Interviewer: The target is a DsbA family protein from an unclassified Leisingera: MSPKLRKLAAEFPIRVRHRTFVLQDSPAKLAAAFGSAKKTKDVILGHWERCAEHDEGGRISVEGMRRQRFPYPTGLLSAKACKAAELQTGDAGHWVYFDAMQAAHLTENRNIANEGVLLDAARSCGLDAGRLRKDMYSAEVTQLVSQDRQLAAF

The starting minibinder is: QKIEVEVPEQIPPGPPGSILKVRVLSPDGTVLLSQSLYAPTKEEEDEFYENARETIKKKNEELKAAS

Structure prediction before any mutation:
């Protein structure tokens, strides 16, 4: 998330809330979006390519993701991980975790549908990975993800 | 009690800076500002955050005056 948003949070007594929503929550639905998992990944990486034209920092590794053998990751487990981070250290924990997970996805081209990748992200930002693993599969987190999805659709 | 800044967060995440979205809410839940920009220029991004800043500043001053 933007350094400019962090600057606002430092200047004013505000609460920053990230409302998490998942675009595609199952591998079957994601693969069906454009007829196959391969075609779907190609279409999505076409969007990355257009955004990368403005990426002066090299934060978006398109060809690195294209070379990965895993299909384009679905977001449900990642969203649950973000809410599990929120349970540990509130909105700030969510924010820090999302940034780490975004870097794993866009820059490092790791599979953010993979539990191990999500736990590595937690360790990298000082969160309790064991607790995150338990909470991200909990009914409480499932409900929190569902609630945010409804609120984000406003 | 606080002014809230809501950021809708797509997962899997899109490329940084490709979409900017924010809602600014008063403590009672009233929407004070709602903005979205797609693939903004640097100037558009600066203005986006300045609009948010001015909205927050104005409401913060109103809350201080009311307390």
């Amino acid at each position: 998330m933007s350094p400019k948003l962090r600057k606002l949070a430092a200047e004013f007594p505000i609460r920053v809330r990230h409302r998490t929503f998942v675009l595609q929550d199952s591998p079957a639905k994601l693969a069906a979006a454009f007829g196959s998992a391969k075609k779907t990944k190609d279409v999505i990486l076409g969007h990355w390519e257009r955004c990368a034209e403005h990426d002066e920092g090299g934060r978006i590794s398109v060809e690195g993701m294209r070379r990965q053998r895993f299909p384009y990751p679905t977001g449900l487990l990642s969203a649950k991980a973000c809410k599990a981070a929120e349970l540990q250290t509130g909105d700030a924990g969510h924010w820090v975790y999302f940034d780490a997970m975004q870097a794993a996805h866009l820059t490092e081209n790791r599979n953010i549908a993979n539990e191990g990748v999500l736990l590595d992200a937690a360790r990298s930002c000082g969160l309790d990975a064991g607790r995150l693993r338990k909470d991200m599969y909990s009914a409480e987190v499932t409900q929190l993800v569902s609630q945010d999805r409804q609120l984000a659709a406003f | 009690q606080k002014i809230e800044v809501e950021v809708p967060e797509q997962i899997p995440p899109g490329p940084p800076g490709s979409i900017l979205k924010v809602r600014v809410l008063s403590p009672d839940g009233t929407v004070l500002l709602s903005q979205s920009l797609y693939a903004p220029t640097k100037e558009e991004e600066d203005e986006f955050y300045e609009n948010a800043r001015e909205t927050i500043k104005k409401k913060n001053e109103e809350l201080k005056a009311a307390s």

Designer: Every structure and binding outcome here comes from computation, not experiment.

Interviewer: The first round pairs E6->R with N60->Q. What do those binder residues touch?

Designer: E6, on the first strand, forms a salt bridge with target R19, and N60, on the helix, meets target F12 and P13. Predicted binding is about the same, so the starting design remains the incumbent. The new arginine faces a like charge, suggesting that bridge is dispensable.

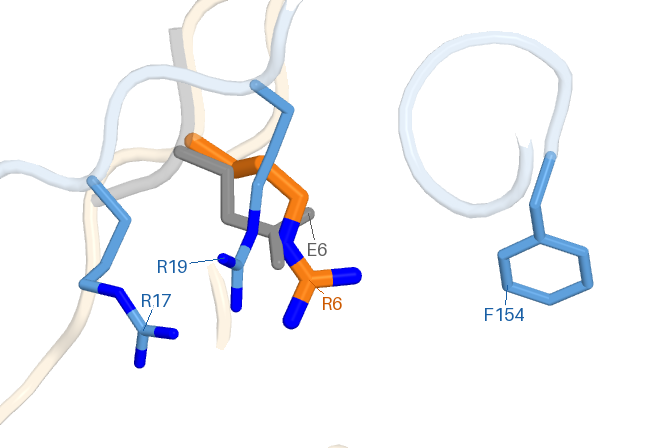
E6->R beside target R17, R19 and F154, with the old side chain gray, the new one orange and target residues blue. Throughout, dashed lines are the polar contacts of just the one model drawn; only those that persist from model to model count as bonds in the text.

Interviewer: What about V5->T?

Designer: This strand valine touches target I14 and makes backbone hydrogen bonds with target R15 and R17. The variant is predicted to bind more weakly. Threonine keeps the bonds but loses the isoleucine contact, probably because its hydroxyl suits a greasy patch poorly.

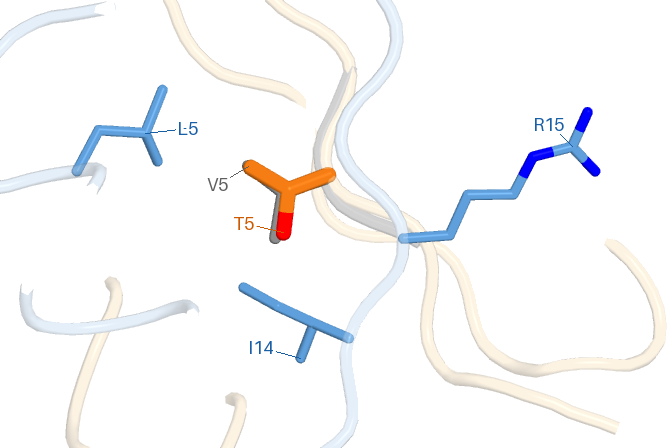
V5->T near target L5, I14 and R15, with the old binder laid onto the new pose.

Interviewer: And N60->L, against target F12 and P13?

Designer: The prediction hardly moves. Leucine reaches the same two residues, so extra hydrophobicity seems to add little here.

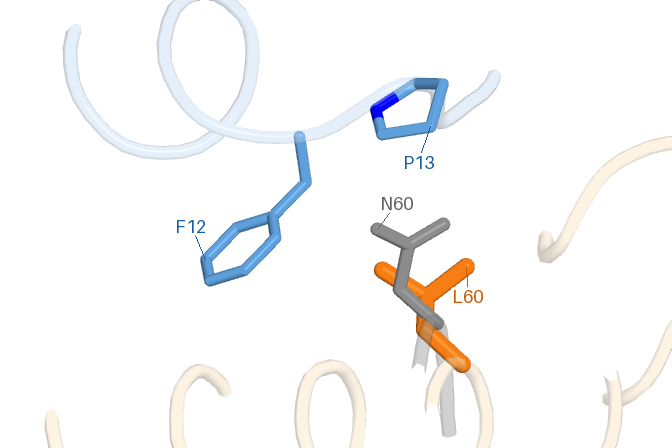
N60->L beside target F12 and P13.

Interviewer: What does E9->F do?

Designer: The strand glutamate contacts target H18 and F98 and hydrogen-bonds to target H94. With phenylalanine, the design is predicted to bind more weakly. The ring adds target W95 but cannot make that side-chain bond, and may be too bulky or nonpolar for the site.

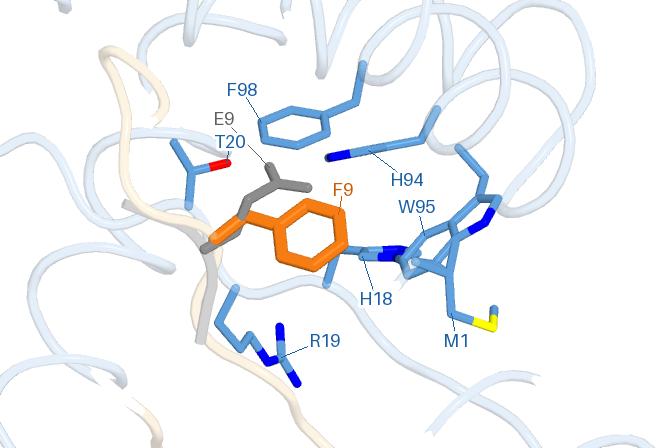
E9->F among target M1, H18, R19, T20, H94, W95 and F98.

Interviewer: How about R53->K with N60->M, both on the helix?

Designer: R53 lies against target L8 and F12 and pairs with target E11, while N60 meets target F12 and P13. Predicted binding holds steady. Both replacements preserve those contacts, with lysine supplying the same positive charge.

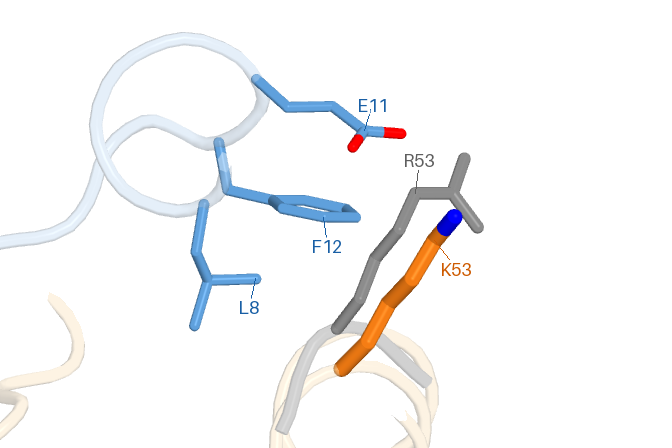
R53->K beside target L8, E11 and F12.

Interviewer: And K2->L with E6->D?

Designer: K2, near the binder's tip, touches target P13, I14 and R15, and E6 pairs with target R19. The variant is predicted to bind about as tightly. Leucine covers the same surface, and the shorter acid still reaches its partner.

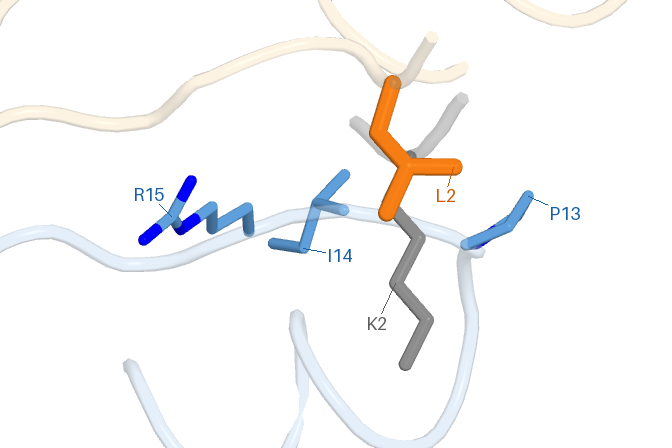
K2->L beside target P13, I14 and R15.

Interviewer: What happens with E4->P and A52->M?

Designer: Strand residue E4 forms a salt bridge with target R17, and helix residue A52 just grazes target L8. Predicted binding stays level. Proline gives up the bridge while methionine settles against the leucine, so the effects may cancel, or both may be small.

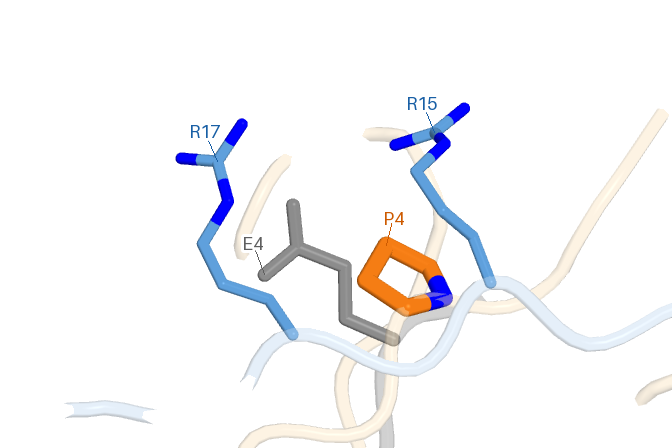
E4->P beside target R15 and R17.

Interviewer: And V5->E, where valine touches target I14?

Designer: It is predicted to bind far more weakly. No reliable bound arrangement emerges, so its contacts are unknown. Taken with threonine, this suggests the position needs a nonpolar side chain and tolerates charge especially badly.

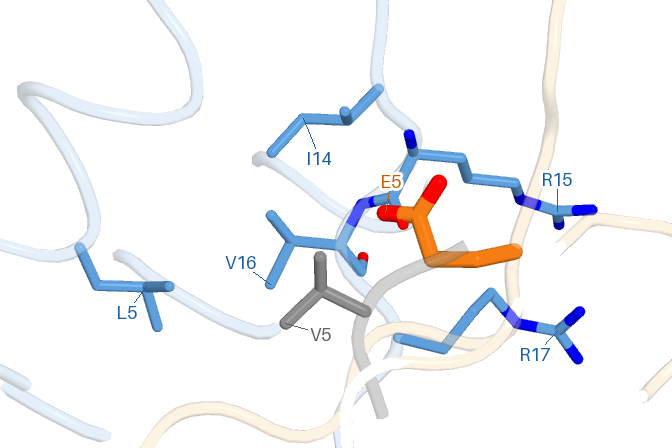
V5->E laid onto the earlier design's pose, near target L5, I14, R15, V16 and R17.

Interviewer: What about P8->A?

Designer: This proline sits within the first strand, against target F154. The variant is predicted to bind far more tightly and becomes the incumbent. Alanine keeps that contact and adds target A152. It also restores a backbone NH and removes the ring's constraint, which may let the strand lie more comfortably along the target's.

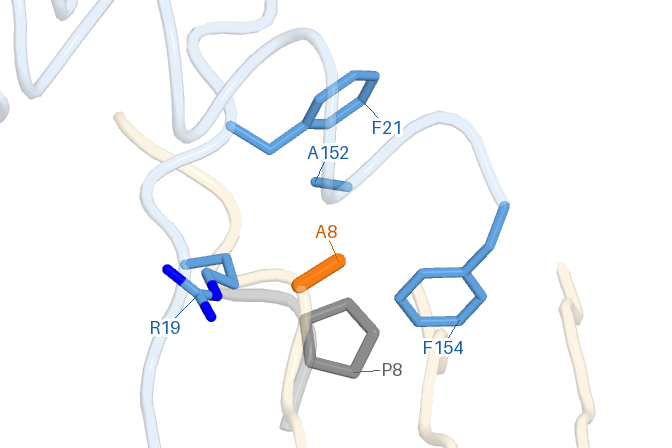
P8->A among target R19, F21, A152 and F154.

Interviewer: On that background, how do K2->P and A39->G fare?

Designer: K2 now touches only target I14, and loop residue A39 has no lasting partner. There is little change in predicted binding. Proline keeps the contact, and glycine gains none.

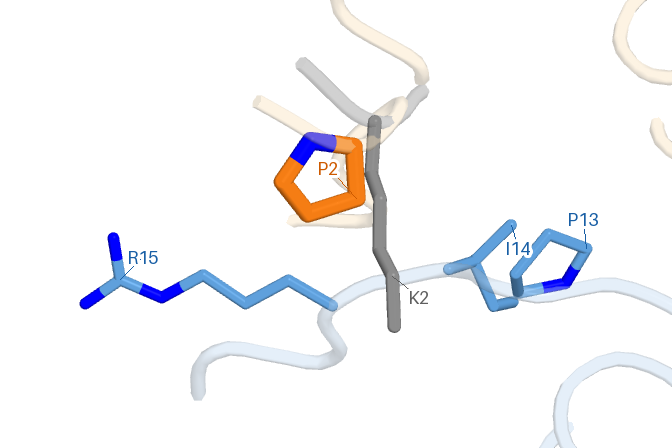
K2->P beside target P13, I14 and R15.

Interviewer: And E9->Q, where glutamate meets target H18, H94 and F98?

Designer: The prediction matches the incumbent's. Glutamine retains only target F98, losing even the backbone bonds, so the contacts don't explain the tolerance.

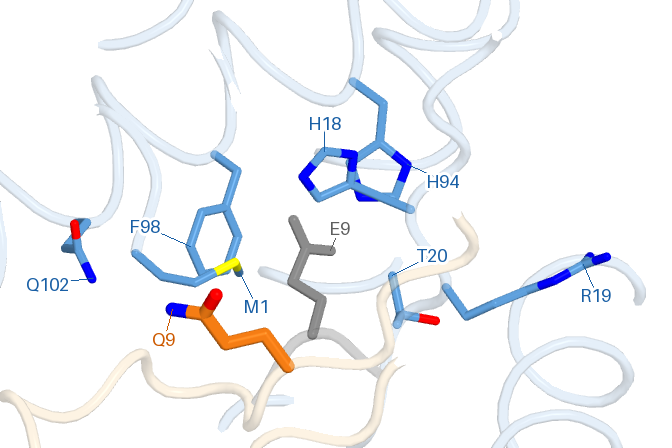
E9->Q among target M1, H18, R19, T20, H94, F98 and Q102.

Interviewer: What about E9->D with G14->M?

Designer: E9 has those same partners, and loop residue G14 only brushes target Q102 and L106. This pair is predicted to bind more tightly, and both swaps carry forward. Aspartate keeps the backbone pairing and hydrogen-bonds to target H18, while methionine reaches target I44 and H47. The new bond, the added nonpolar surface or both could be responsible.

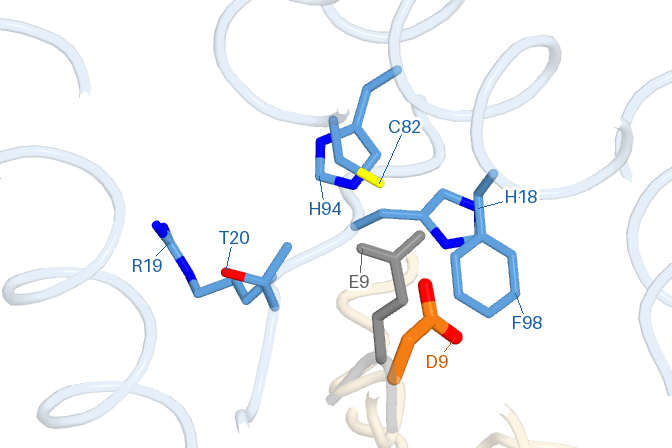
E9->D among target H18, R19, T20, C82, H94 and F98.

Interviewer: What does P12->K do?

Designer: This loop proline nestles among target Y72, T74, G75, H105 and I112. The lysine version is predicted to bind more weakly. It merely skims target L23 and Q24, and neighboring binder P13 loses contacts too. The compact, rigid ring probably both fills the site and positions the loop.

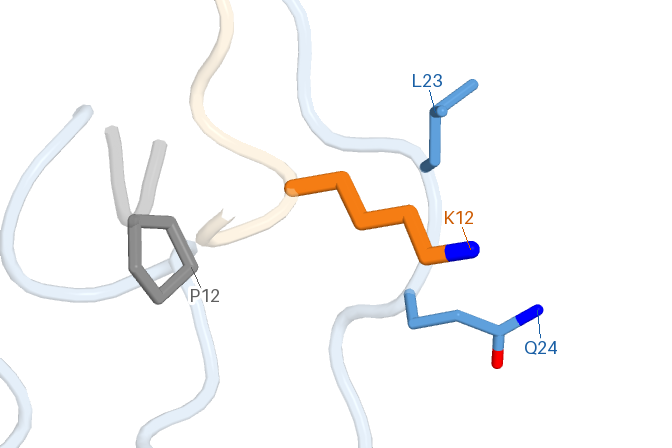
P12->K near target L23 and Q24, with the old binder laid onto the new pose.

Interviewer: And M14->R with K21->E?

Designer: M14 touches target I44 and H47, and K21, on the second strand, hydrogen-bonds to the backbone of target A153 and F154. Predicted binding is essentially unchanged. Arginine makes only glancing contact and glutamate loses those bonds, so neither original side chain looks essential.

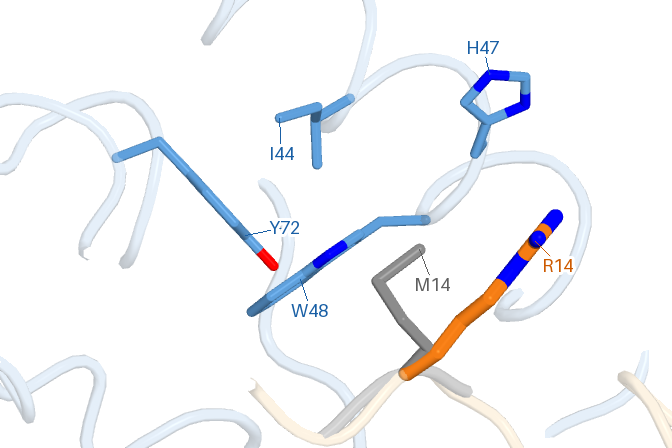
M14->R near target I44, H47, W48 and Y72.

Interviewer: How about I56->Q with N60->W?

Designer: On the helix, I56 rests against target L8, F12 and I14, and N60 against target P13. Together, the swaps give a design predicted to bind far more weakly. Both positions keep their partners. A polar amide in a hydrophobic patch could be costly, as could tryptophan's bulk, but neither swap is isolated.

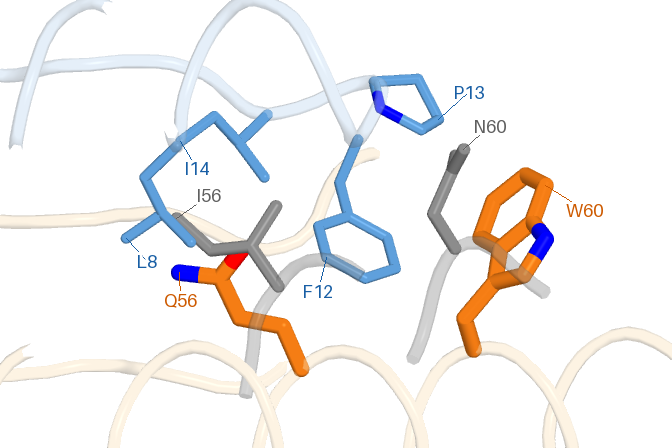
I56->Q and N60->W beside target L8, F12, P13 and I14.

Interviewer: And N60->D alone, next to target P13?

Designer: It is predicted to bind much like the incumbent. Aspartate touches target F12 and P13, and its charge appears acceptable in this design.

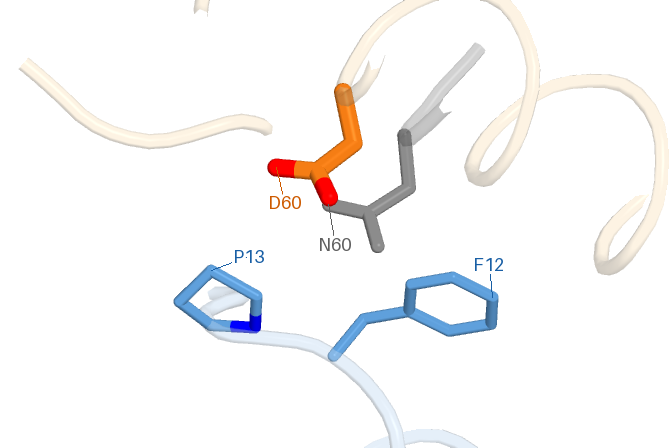
N60->D beside target F12 and P13.

Interviewer: What about Q10->N?

Designer: This strand glutamine lightly brushes target F21, L23 and F98. Shortening it leaves predicted binding about where it is. Asparagine is also marginal to the interface, which probably explains the indifference.

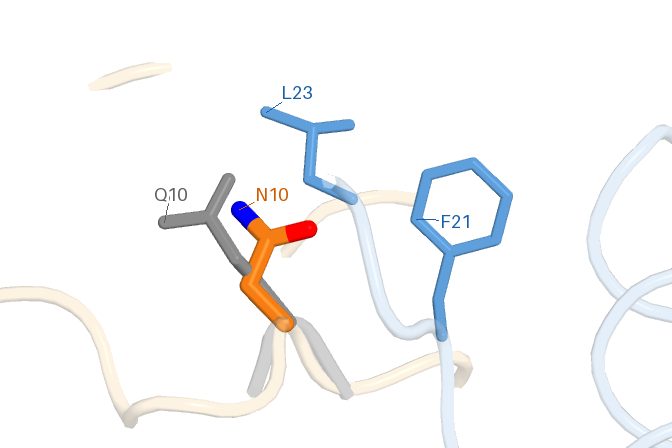
Q10->N beside target F21 and L23.

Interviewer: And the round with Q35->E and Y49->W?

Designer: Q35, on the third strand, has no consistent target contact, while helix residue Y49 touches target K4, K7 and L8. The result is predicted to bind more tightly and becomes the incumbent. Tryptophan spreads over target M1, K4, L5 and L8, and glutamate still has no partner. The larger ring is the likelier cause, though the swaps aren't separated.

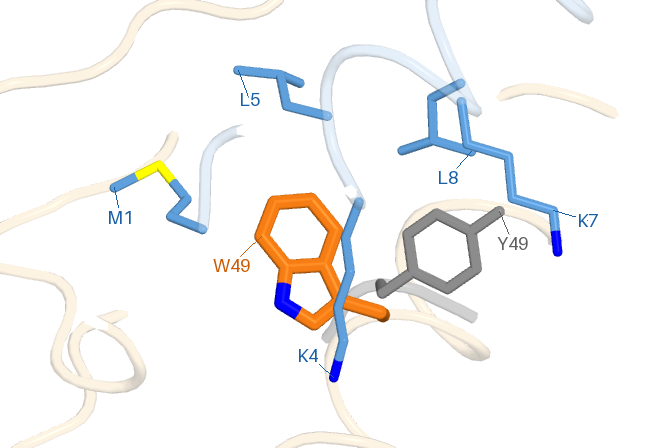
Y49->W among target M1, K4, L5, K7 and L8.

Interviewer: What happens with A39->G and N60->D together?

Designer: A39 now touches target R50, and N60 meets target F12 and P13. This design is predicted to bind more weakly. Glycine loses its contact, aspartate keeps only the phenylalanine, and binder M14, P15 and S18 lose target H47. Both swaps are tolerated in earlier rounds, so the changed background or their combination may matter.

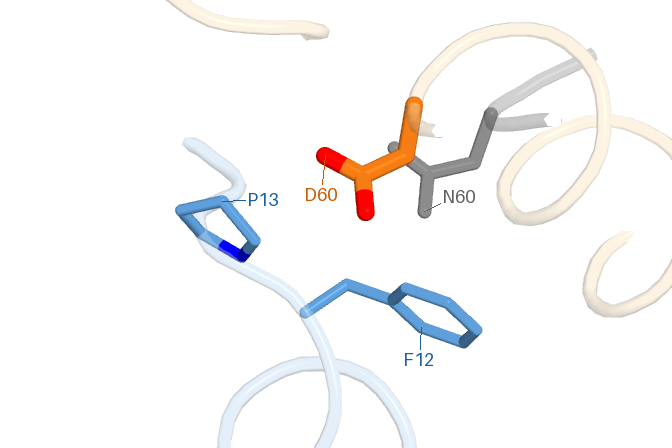
N60->D near target F12 and P13.

Interviewer: Which design is best overall?

Designer: The one carrying P8->A, E9->D, G14->M, Q35->E and Y49->W. Its modelled interface is confident, and it is predicted to bind far more tightly than the start: QKIEVEVADQIPPMPPGSILKVRVLSPDGTVLLSESLYAPTKEEEDEFWENARETIKKKNEELKAAS

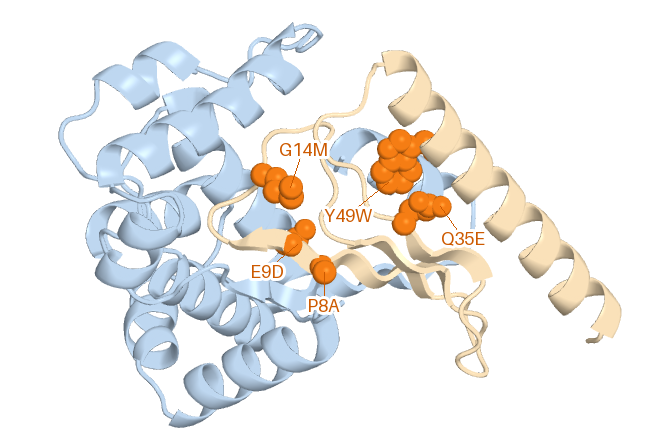
The final complex, with the target pale blue, the binder pale orange and side chains that differ from the start as orange spheres.

Interviewer: So what does this target want from a binder?

Designer: The predictions favor a strand that pairs with the backbone of target R15, R17, R19 and F21. On that binder strand, they favor nonpolar valine at 5, alanine over proline at 8, and a polar side chain over phenylalanine at 9. Binder I11, P12 and P13 then fill the region around target G75, F98 and H105, although only position 12 is probed by a swap.

On the binder's helix, they favor covering target L5, L8 and F12, probably with a large aromatic at 49 and a hydrophobic residue at 56. Binder positions 2, 6 and 10 look permissive, and the strand's salt bridges seem to count for little. The predictions argue against polarity at 5 and lysine at 12, and against pairing glutamine at 56 with tryptophan at 60, or glycine at 39 with aspartate at 60.